Designing a minibinder against a PqqD family protein

The target is a PqqD family protein from Ruminococcus callidus. The site is a set of strands bearing aromatic and aliphatic side chains, bordered by charged residues, loops and part of a helix.

Target sequence: MMWNYFSELVPIKKCQKFRRDSEFTIVTNMSNKFLYLNNTAADFFELCNGKNTVDDILCYLLKEYDVDSTILKNDIITIIRDFQWNHILGLSKRTLK

Starting binder, 65 residues: PIRFRHRGYEIVGRQRRLESGRYLLAFTAERDGEETLHLVEYDDKISPAKQIRLMKRVFDFYLDN

Predicted structure:
Amino acid sequence: MMWNYFSELVPIKKCQKFRRDSEFTIVTNMSNKFLYLNNTAADFFELCNGKNTVDDILCYLLKEYDVDSTILKNDIITIIRDFQWNHILGLSKRTLK
Amino acid sequence: PIRFRHRGYEIVGRQRRLESGRYLLAFTAERDGEETLHLVEYDDKISPAKQIRLMKRVFDFYLDN
């Protein structure tokens, strides 16, 4: 399905502001919409630096979470779609390194 | 709906489930006849206590900018 399409793409953050504290991670998009990100989504978002592929991010997160890789892949696909819908993520085939 | 006071504002908020399965916390903050509307979207339903904390955090973020 979708994983092979996404795995080689390079995500980059698109946000006006980003704040993370011990309880909340809050992002505003360029239209000033607020999003509260859960921990997995927040960790993913912080790794969207224009240099990591989606597969690179999967590998990093698998080290942090005791979860099946198929489950995490599906979570990441959902996260990417939500971020694109809310205009806080760009995807490209290019890396900045 | 949840009602409380924060930084001199009367805040009224309600969490609802969207058709996407995500959640929206919509709240108004009113002081001296001035009212603003704030929306925050997230993945999972949260408790009333956490809703209050989230509304405070979002509104503080709004005021401090």

Every structure and binding outcome here comes from prediction rather than measurement. Each variant is made from, and compared with, the best design so far, called the working design.

Binder Val40, on the strand that pairs with the target, rests against target Phe34, Leu35 and Tyr36. Does V40D weaken binding? Yes, predicted binding falls sharply, and Val40 stays. The variant has no reliable bound pose, probably because burying a carboxylate among these hydrophobic residues strips it of water without offering an opposite charge.

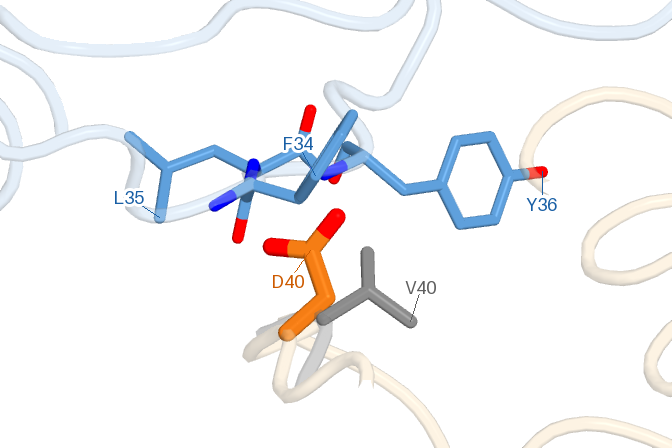
V40D overlaid on the earlier pose, with the old side chain gray, the new one orange, and target Phe34, Leu35 and Tyr36 blue. These views use one predicted model apiece and draw its polar contacts as dashes; a bond that most other predictions lack is treated as absent in the text.

Leu54, on the binder's helix, lies against target Phe24 and Tyr36. If you tried L54K, what outcome would you anticipate? A large predicted decline, so Leu54 is kept. The binder can no longer be placed with confidence. Lysine's charged tip is likely a poor replacement for a branched hydrocarbon against these rings.

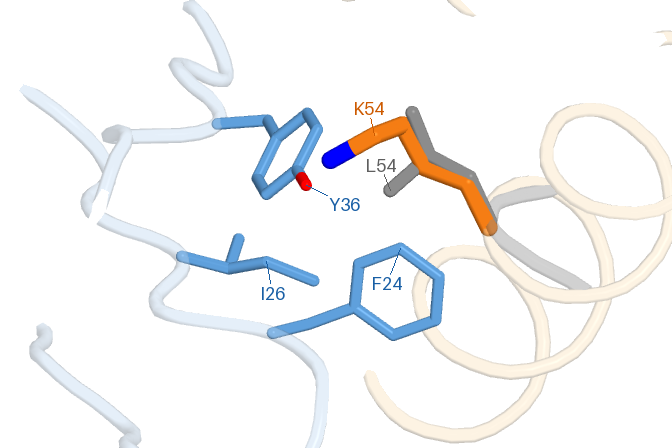
L54K overlaid on the earlier pose, with target Phe24, Ile26 and Tyr36.

Leu39, on the binder's pairing strand, only grazes target Phe34. Could L39F boost affinity? No, predicted binding stays about level, and the substitution is not adopted. Phenylalanine makes the same marginal contact, which suggests that extra hydrophobic bulk here has little to reach.

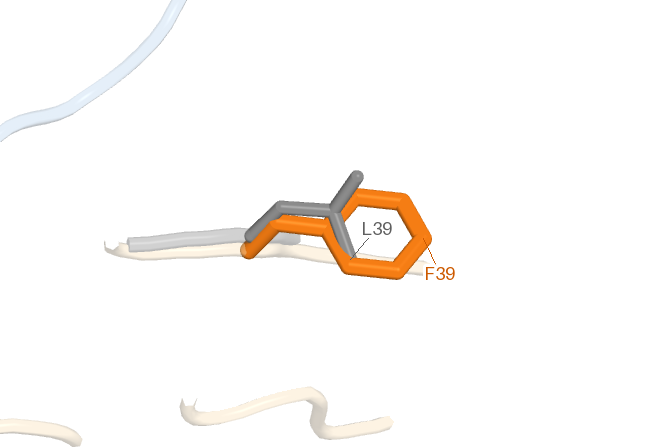
L39F, with no target residue close enough to be drawn.

Binder Leu54 contacts the rings of target Phe24 and Tyr36. How does L54M alter recognition of the target? Predicted recognition becomes much worse, and leucine remains. No dependable pose emerges. Since methionine is also hydrophobic, the position may need leucine's branched shape and lower flexibility as well as its nonpolar character.

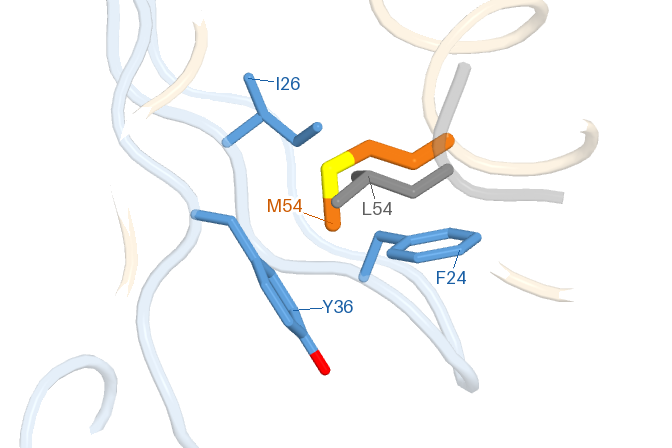
L54M with target Phe24, Ile26 and Tyr36.

Asp43, in a binder loop, hydrogen-bonds to target Asn38 and sits near the like charge of target Asp82. Does D43E weaken binding? No, it is predicted to strengthen it, and Glu43 enters the working design. The hydrogen bond disappears while the negative charge remains near Asp82, so the contacts do not explain the gain.

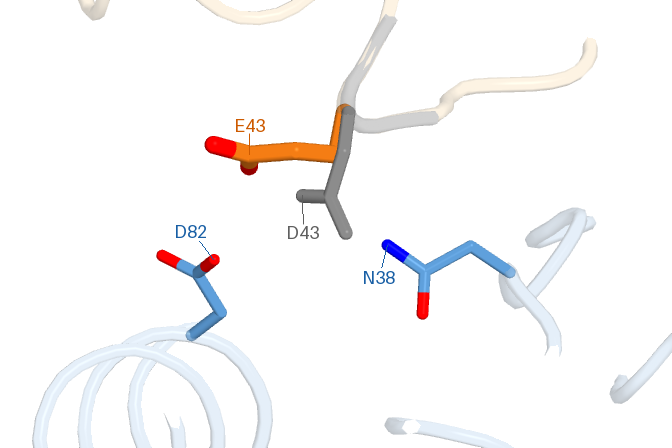
D43E with target Asn38 and Asp82.

Val58, on the binder's helix, presses against target Phe34. What would you expect from V58W? A steep decline in predicted binding, so Val58 is retained. The complex has no trustworthy arrangement. A bulky indole probably cannot fit the space that valine fills without pushing the helix away from the target.

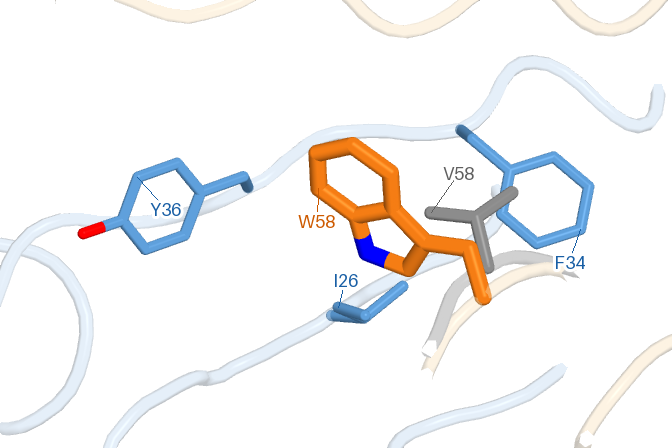
V58W overlaid on the earlier pose, with target Ile26, Phe34 and Tyr36.

Binder Glu41 touches target Lys33 and Leu35, forms a salt bridge with Lys33, and shares backbone hydrogen bonds with Phe34 and Tyr36. Binder Phe61 lies against target Lys17, Arg19, Ile26 and Phe34. Could E41M with F61W boost affinity? No, predicted binding is greatly reduced, and both are discarded. The binder finds no convincing pose. Losing the salt bridge or crowding position 61 could be responsible, but the two effects cannot be separated.

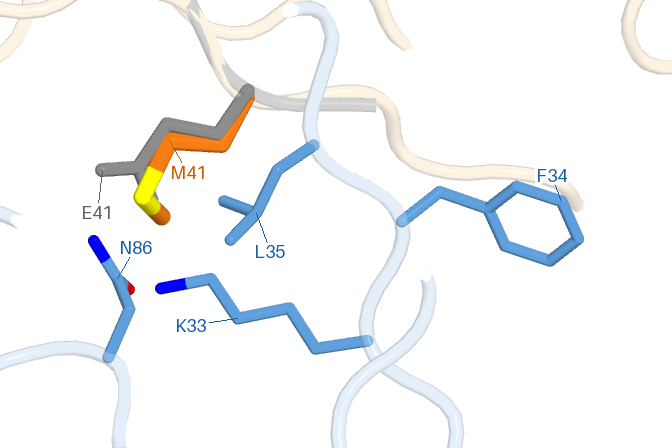
E41M overlaid on the earlier pose, with target Lys33, Phe34, Leu35 and Asn86.

Arg57, on the binder's helix, forms a salt bridge with target Asp21 and leans on Phe24 and Ile26. How does R57K alter recognition? It worsens greatly in the prediction, and Arg57 stays. The pose becomes unreliable even though the charge is preserved. Arginine's longer reach and flat guanidinium group may let it meet the acid while covering the hydrophobic residues.

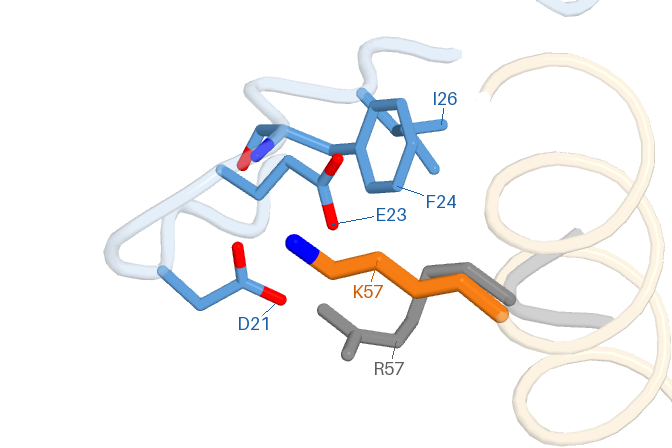
R57K overlaid on the earlier pose, with target Asp21, Glu23, Phe24 and Ile26.

Binder Leu39 makes only glancing contact with target Phe34. Does L39E weaken binding? No, predicted binding becomes much stronger, and Glu39 joins Glu43 in the working design. Glutamate also just brushes Phe34, so direct contacts do not account for the result. Longer-range attraction to basic target residues such as Lys33 is one possibility, and an effect on the binder's own fold is another.

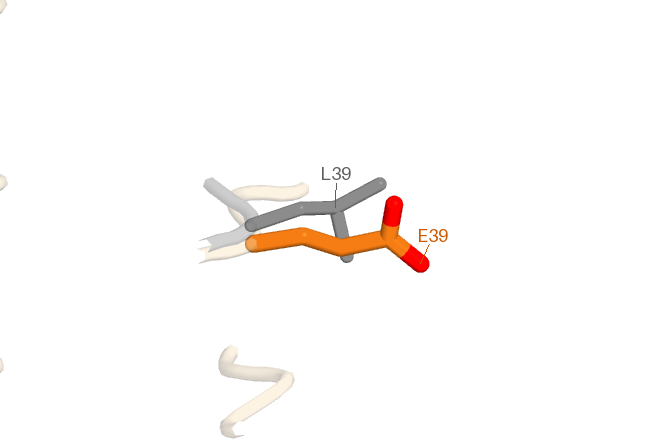
L39E, with no target residue near enough to be shown.

Binder loop residue Asp44 scarcely reaches target Asn38, while binder helix residue Arg53 contacts target Glu23 and Phe24, forming a salt bridge with the former. If you tried D44L with R53H, what would you anticipate? A large predicted decline, so neither is kept. No bound arrangement is well supported. Histidine, shorter and mostly neutral, probably cannot sustain the salt bridge, although a hydrophobic residue in the loop could also do harm.

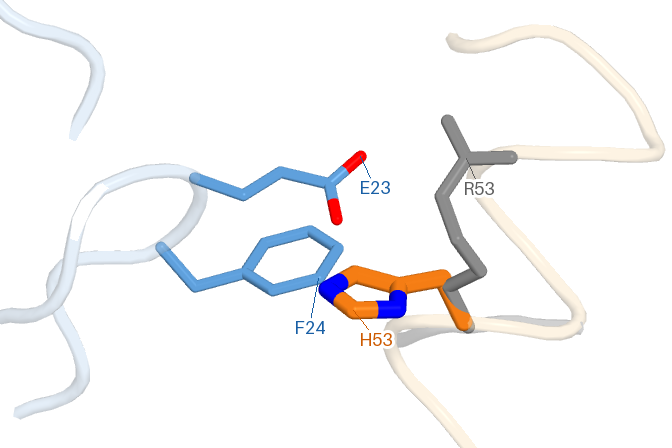
R53H overlaid on the earlier pose, with target Glu23 and Phe24.

Binder Glu43 sits near the like-charged target Asp82, and binder Arg53 pairs with target Glu23 while touching Phe24. Could E43Q with R53Y raise affinity? No, predicted binding drops steeply, and the working design is unchanged. The binder's placement becomes uncertain. Tyrosine cannot supply a positive partner for Glu23, which may outweigh any relief of repulsion, but E43Q might itself be harmful.

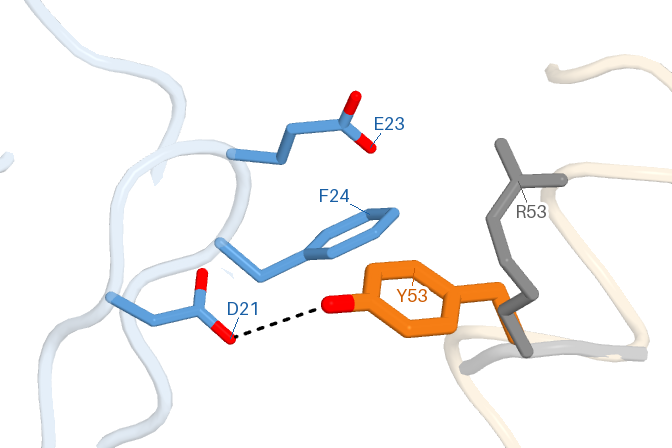
R53Y with target Asp21, Glu23 and Phe24.

On the binder's helix, Lys50 touches target Phe24 and hydrogen-bonds to Tyr36, while Phe61 contacts target Lys17, Arg19, Ile26 and Phe34. How do K50W and F61Y together alter recognition? Predicted recognition is about the same, and the pair is not carried forward. Trp50 lies against target Glu23 and Phe24 without the hydrogen bond, and Tyr61 keeps the old neighbours except Lys17. Binder Arg57 gains a salt bridge to Glu23 as binder Arg53 loses its packing there. These gains and losses may roughly cancel.

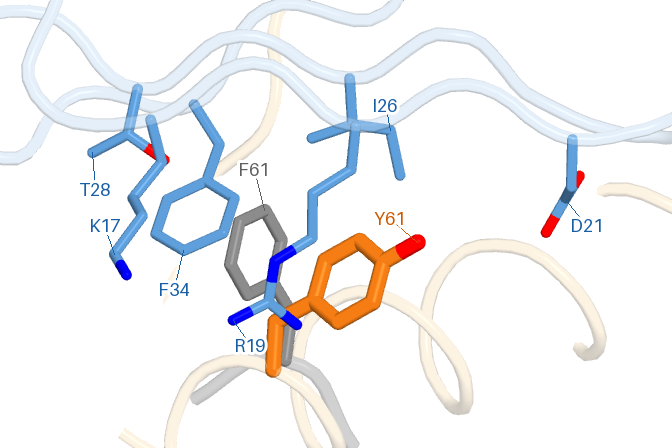
F61Y with target Lys17, Arg19, Asp21, Ile26, Thr28 and Phe34.

Binder Phe61 sits among target Lys17, Arg19, Ile26 and Phe34, and binder Asp64, a helical turn further on, hardly reaches Arg19. Does F61L with D64E weaken binding? No, predicted binding strengthens, and both enter the working design. Leu61 still contacts Arg19, Ile26 and Phe34 and makes a backbone hydrogen bond to Lys17, while Glu64 forms a salt bridge with Arg19. Binder Leu54 gains contact with target Ile26, and binder Glu41 loses its packing against target Leu35. Glutamate's extra reach and a closer-fitting helix are both plausible reasons, though neither substitution can be credited alone.

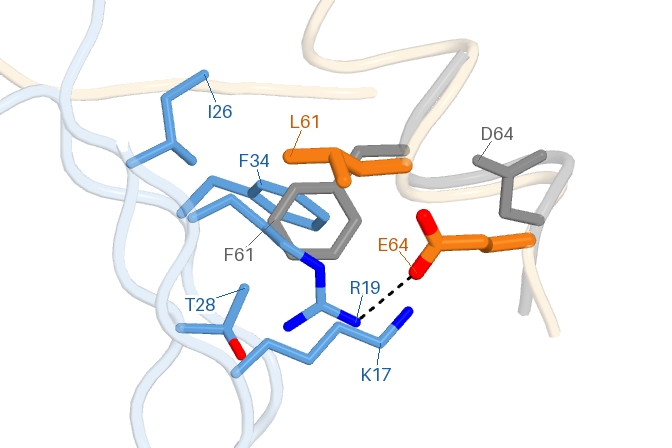
F61L and D64E with target Lys17, Arg19, Ile26, Thr28 and Phe34.

Binder Glu39 and Asp44 only skim target Phe34 and Asn38, respectively. What outcome would you expect from E39K with D44Y? A large decline in predicted binding, so both acids stay. Neither new side chain holds a consistent contact with the target. Reversing the charge at position 39 may undo the benefit of glutamate, but the loss of Asp44 could matter too.

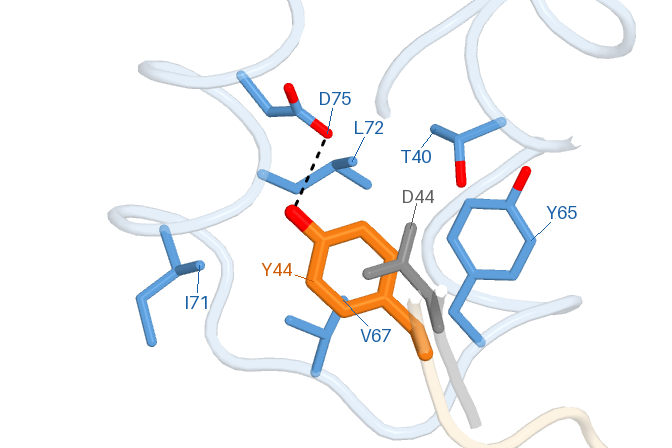
D44Y, with the old binder overlaid on the new pose, beside target Thr40, Tyr65, Val67, Ile71, Leu72 and Asp75.

Binder Glu39 lies at the fringe of target Phe34, and binder Glu64 forms a salt bridge with target Arg19. Could E39L with E64D boost affinity? No, predicted binding is far weaker, and both glutamates are retained. The variant lacks a credible pose. The earlier gain from L39E alone suggests that its reversal contributes, and the shorter aspartate may also fall short of Arg19.

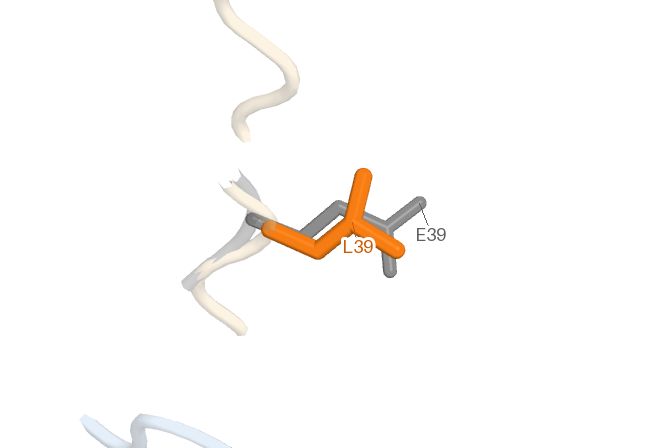
E39L overlaid on the earlier pose, with no target residue close enough to be drawn.

Arg22, on another binder strand, rests against target Asp82 in a salt bridge, and binder Arg53 pairs with target Glu23 while touching Phe24. How do R22K and R53K together alter recognition? It is essentially unchanged in the prediction, and the arginines stay. The lysines preserve both salt bridges, and Lys53 still touches Phe24, though packing against the two acids is lost. Positive charge may therefore matter more than exact shape at position 53, in contrast to position 57.

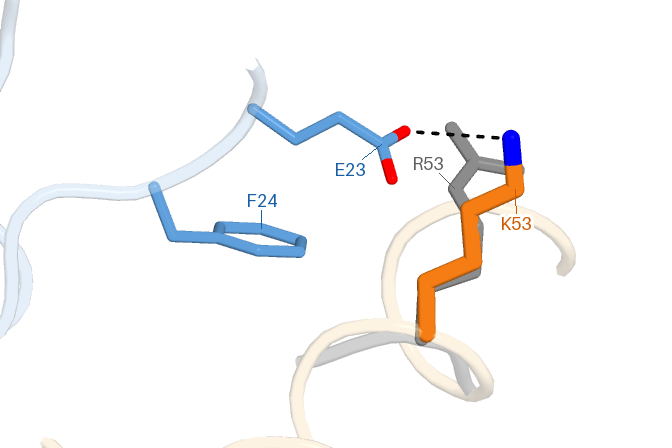
R53K with target Glu23 and Phe24.

Binder Arg22 meets target Asp82 through both close contact and a salt bridge. Does R22H weaken binding? No, predicted binding looks about the same, and the working design keeps Arg22. Histidine lies against Asp82 and hydrogen-bonds to it, suggesting that a polar partner can serve here without a full salt bridge.

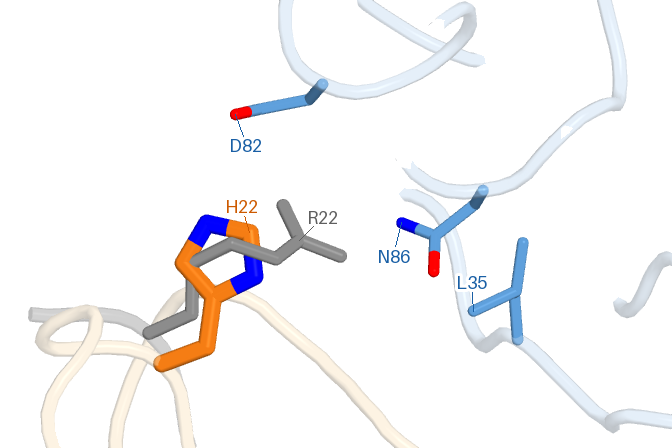
R22H with target Leu35, Asp82 and Asn86.

The best design overall carries L39E, D43E, F61L and D64E. It is predicted to bind far better than the starting binder, and its interface is modelled with confidence.

Final sequence: PIRFRHRGYEIVGRQRRLESGRYLLAFTAERDGEETLHEVEYEDKISPAKQIRLMKRVFDLYLEN

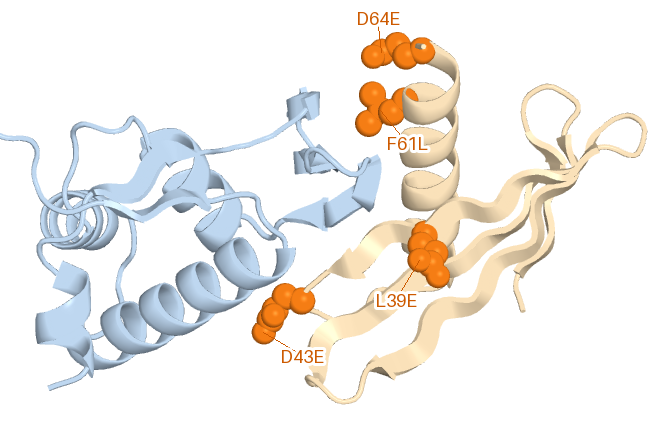
The whole final complex, with the target pale blue, the binder pale orange and the side chains that differ from the start as orange spheres.

The predictions favor a binder that pairs a strand with the target and lays a helix over its hydrophobic patch. On the strand, binder Val40 covers target Phe34, Leu35 and Tyr36, and binder Tyr42 also meets Tyr36. Binder Glu41 supplies the backbone pairing and a salt bridge to target Lys33. On the helix, compact branched side chains, Leu54, Val58 and Leu61, suit the surface formed by target Phe24, Ile26, Phe34 and Tyr36, although position 61 also accommodates phenylalanine or tyrosine.

Around this core, the predictions favor complementary charges with enough reach: arginine at binder position 57 for target Asp21, arginine or lysine at 53 for target Glu23, and glutamate at 64 for target Arg19, the last gained together with Leu61. Glutamates at binder positions 39 and 43 are favored as well, for reasons the contacts leave open, while positions 22 and 50 appear more tolerant.

The changes to avoid, by these predictions, are charge at binder positions 40 and 54, great bulk at 58, and even the mild-looking L54M and R57K. Replacing Glu41 or Asp44, putting tryptophan at 61, or removing the positive charge at 53 also looks risky, though that evidence comes only from paired substitutions.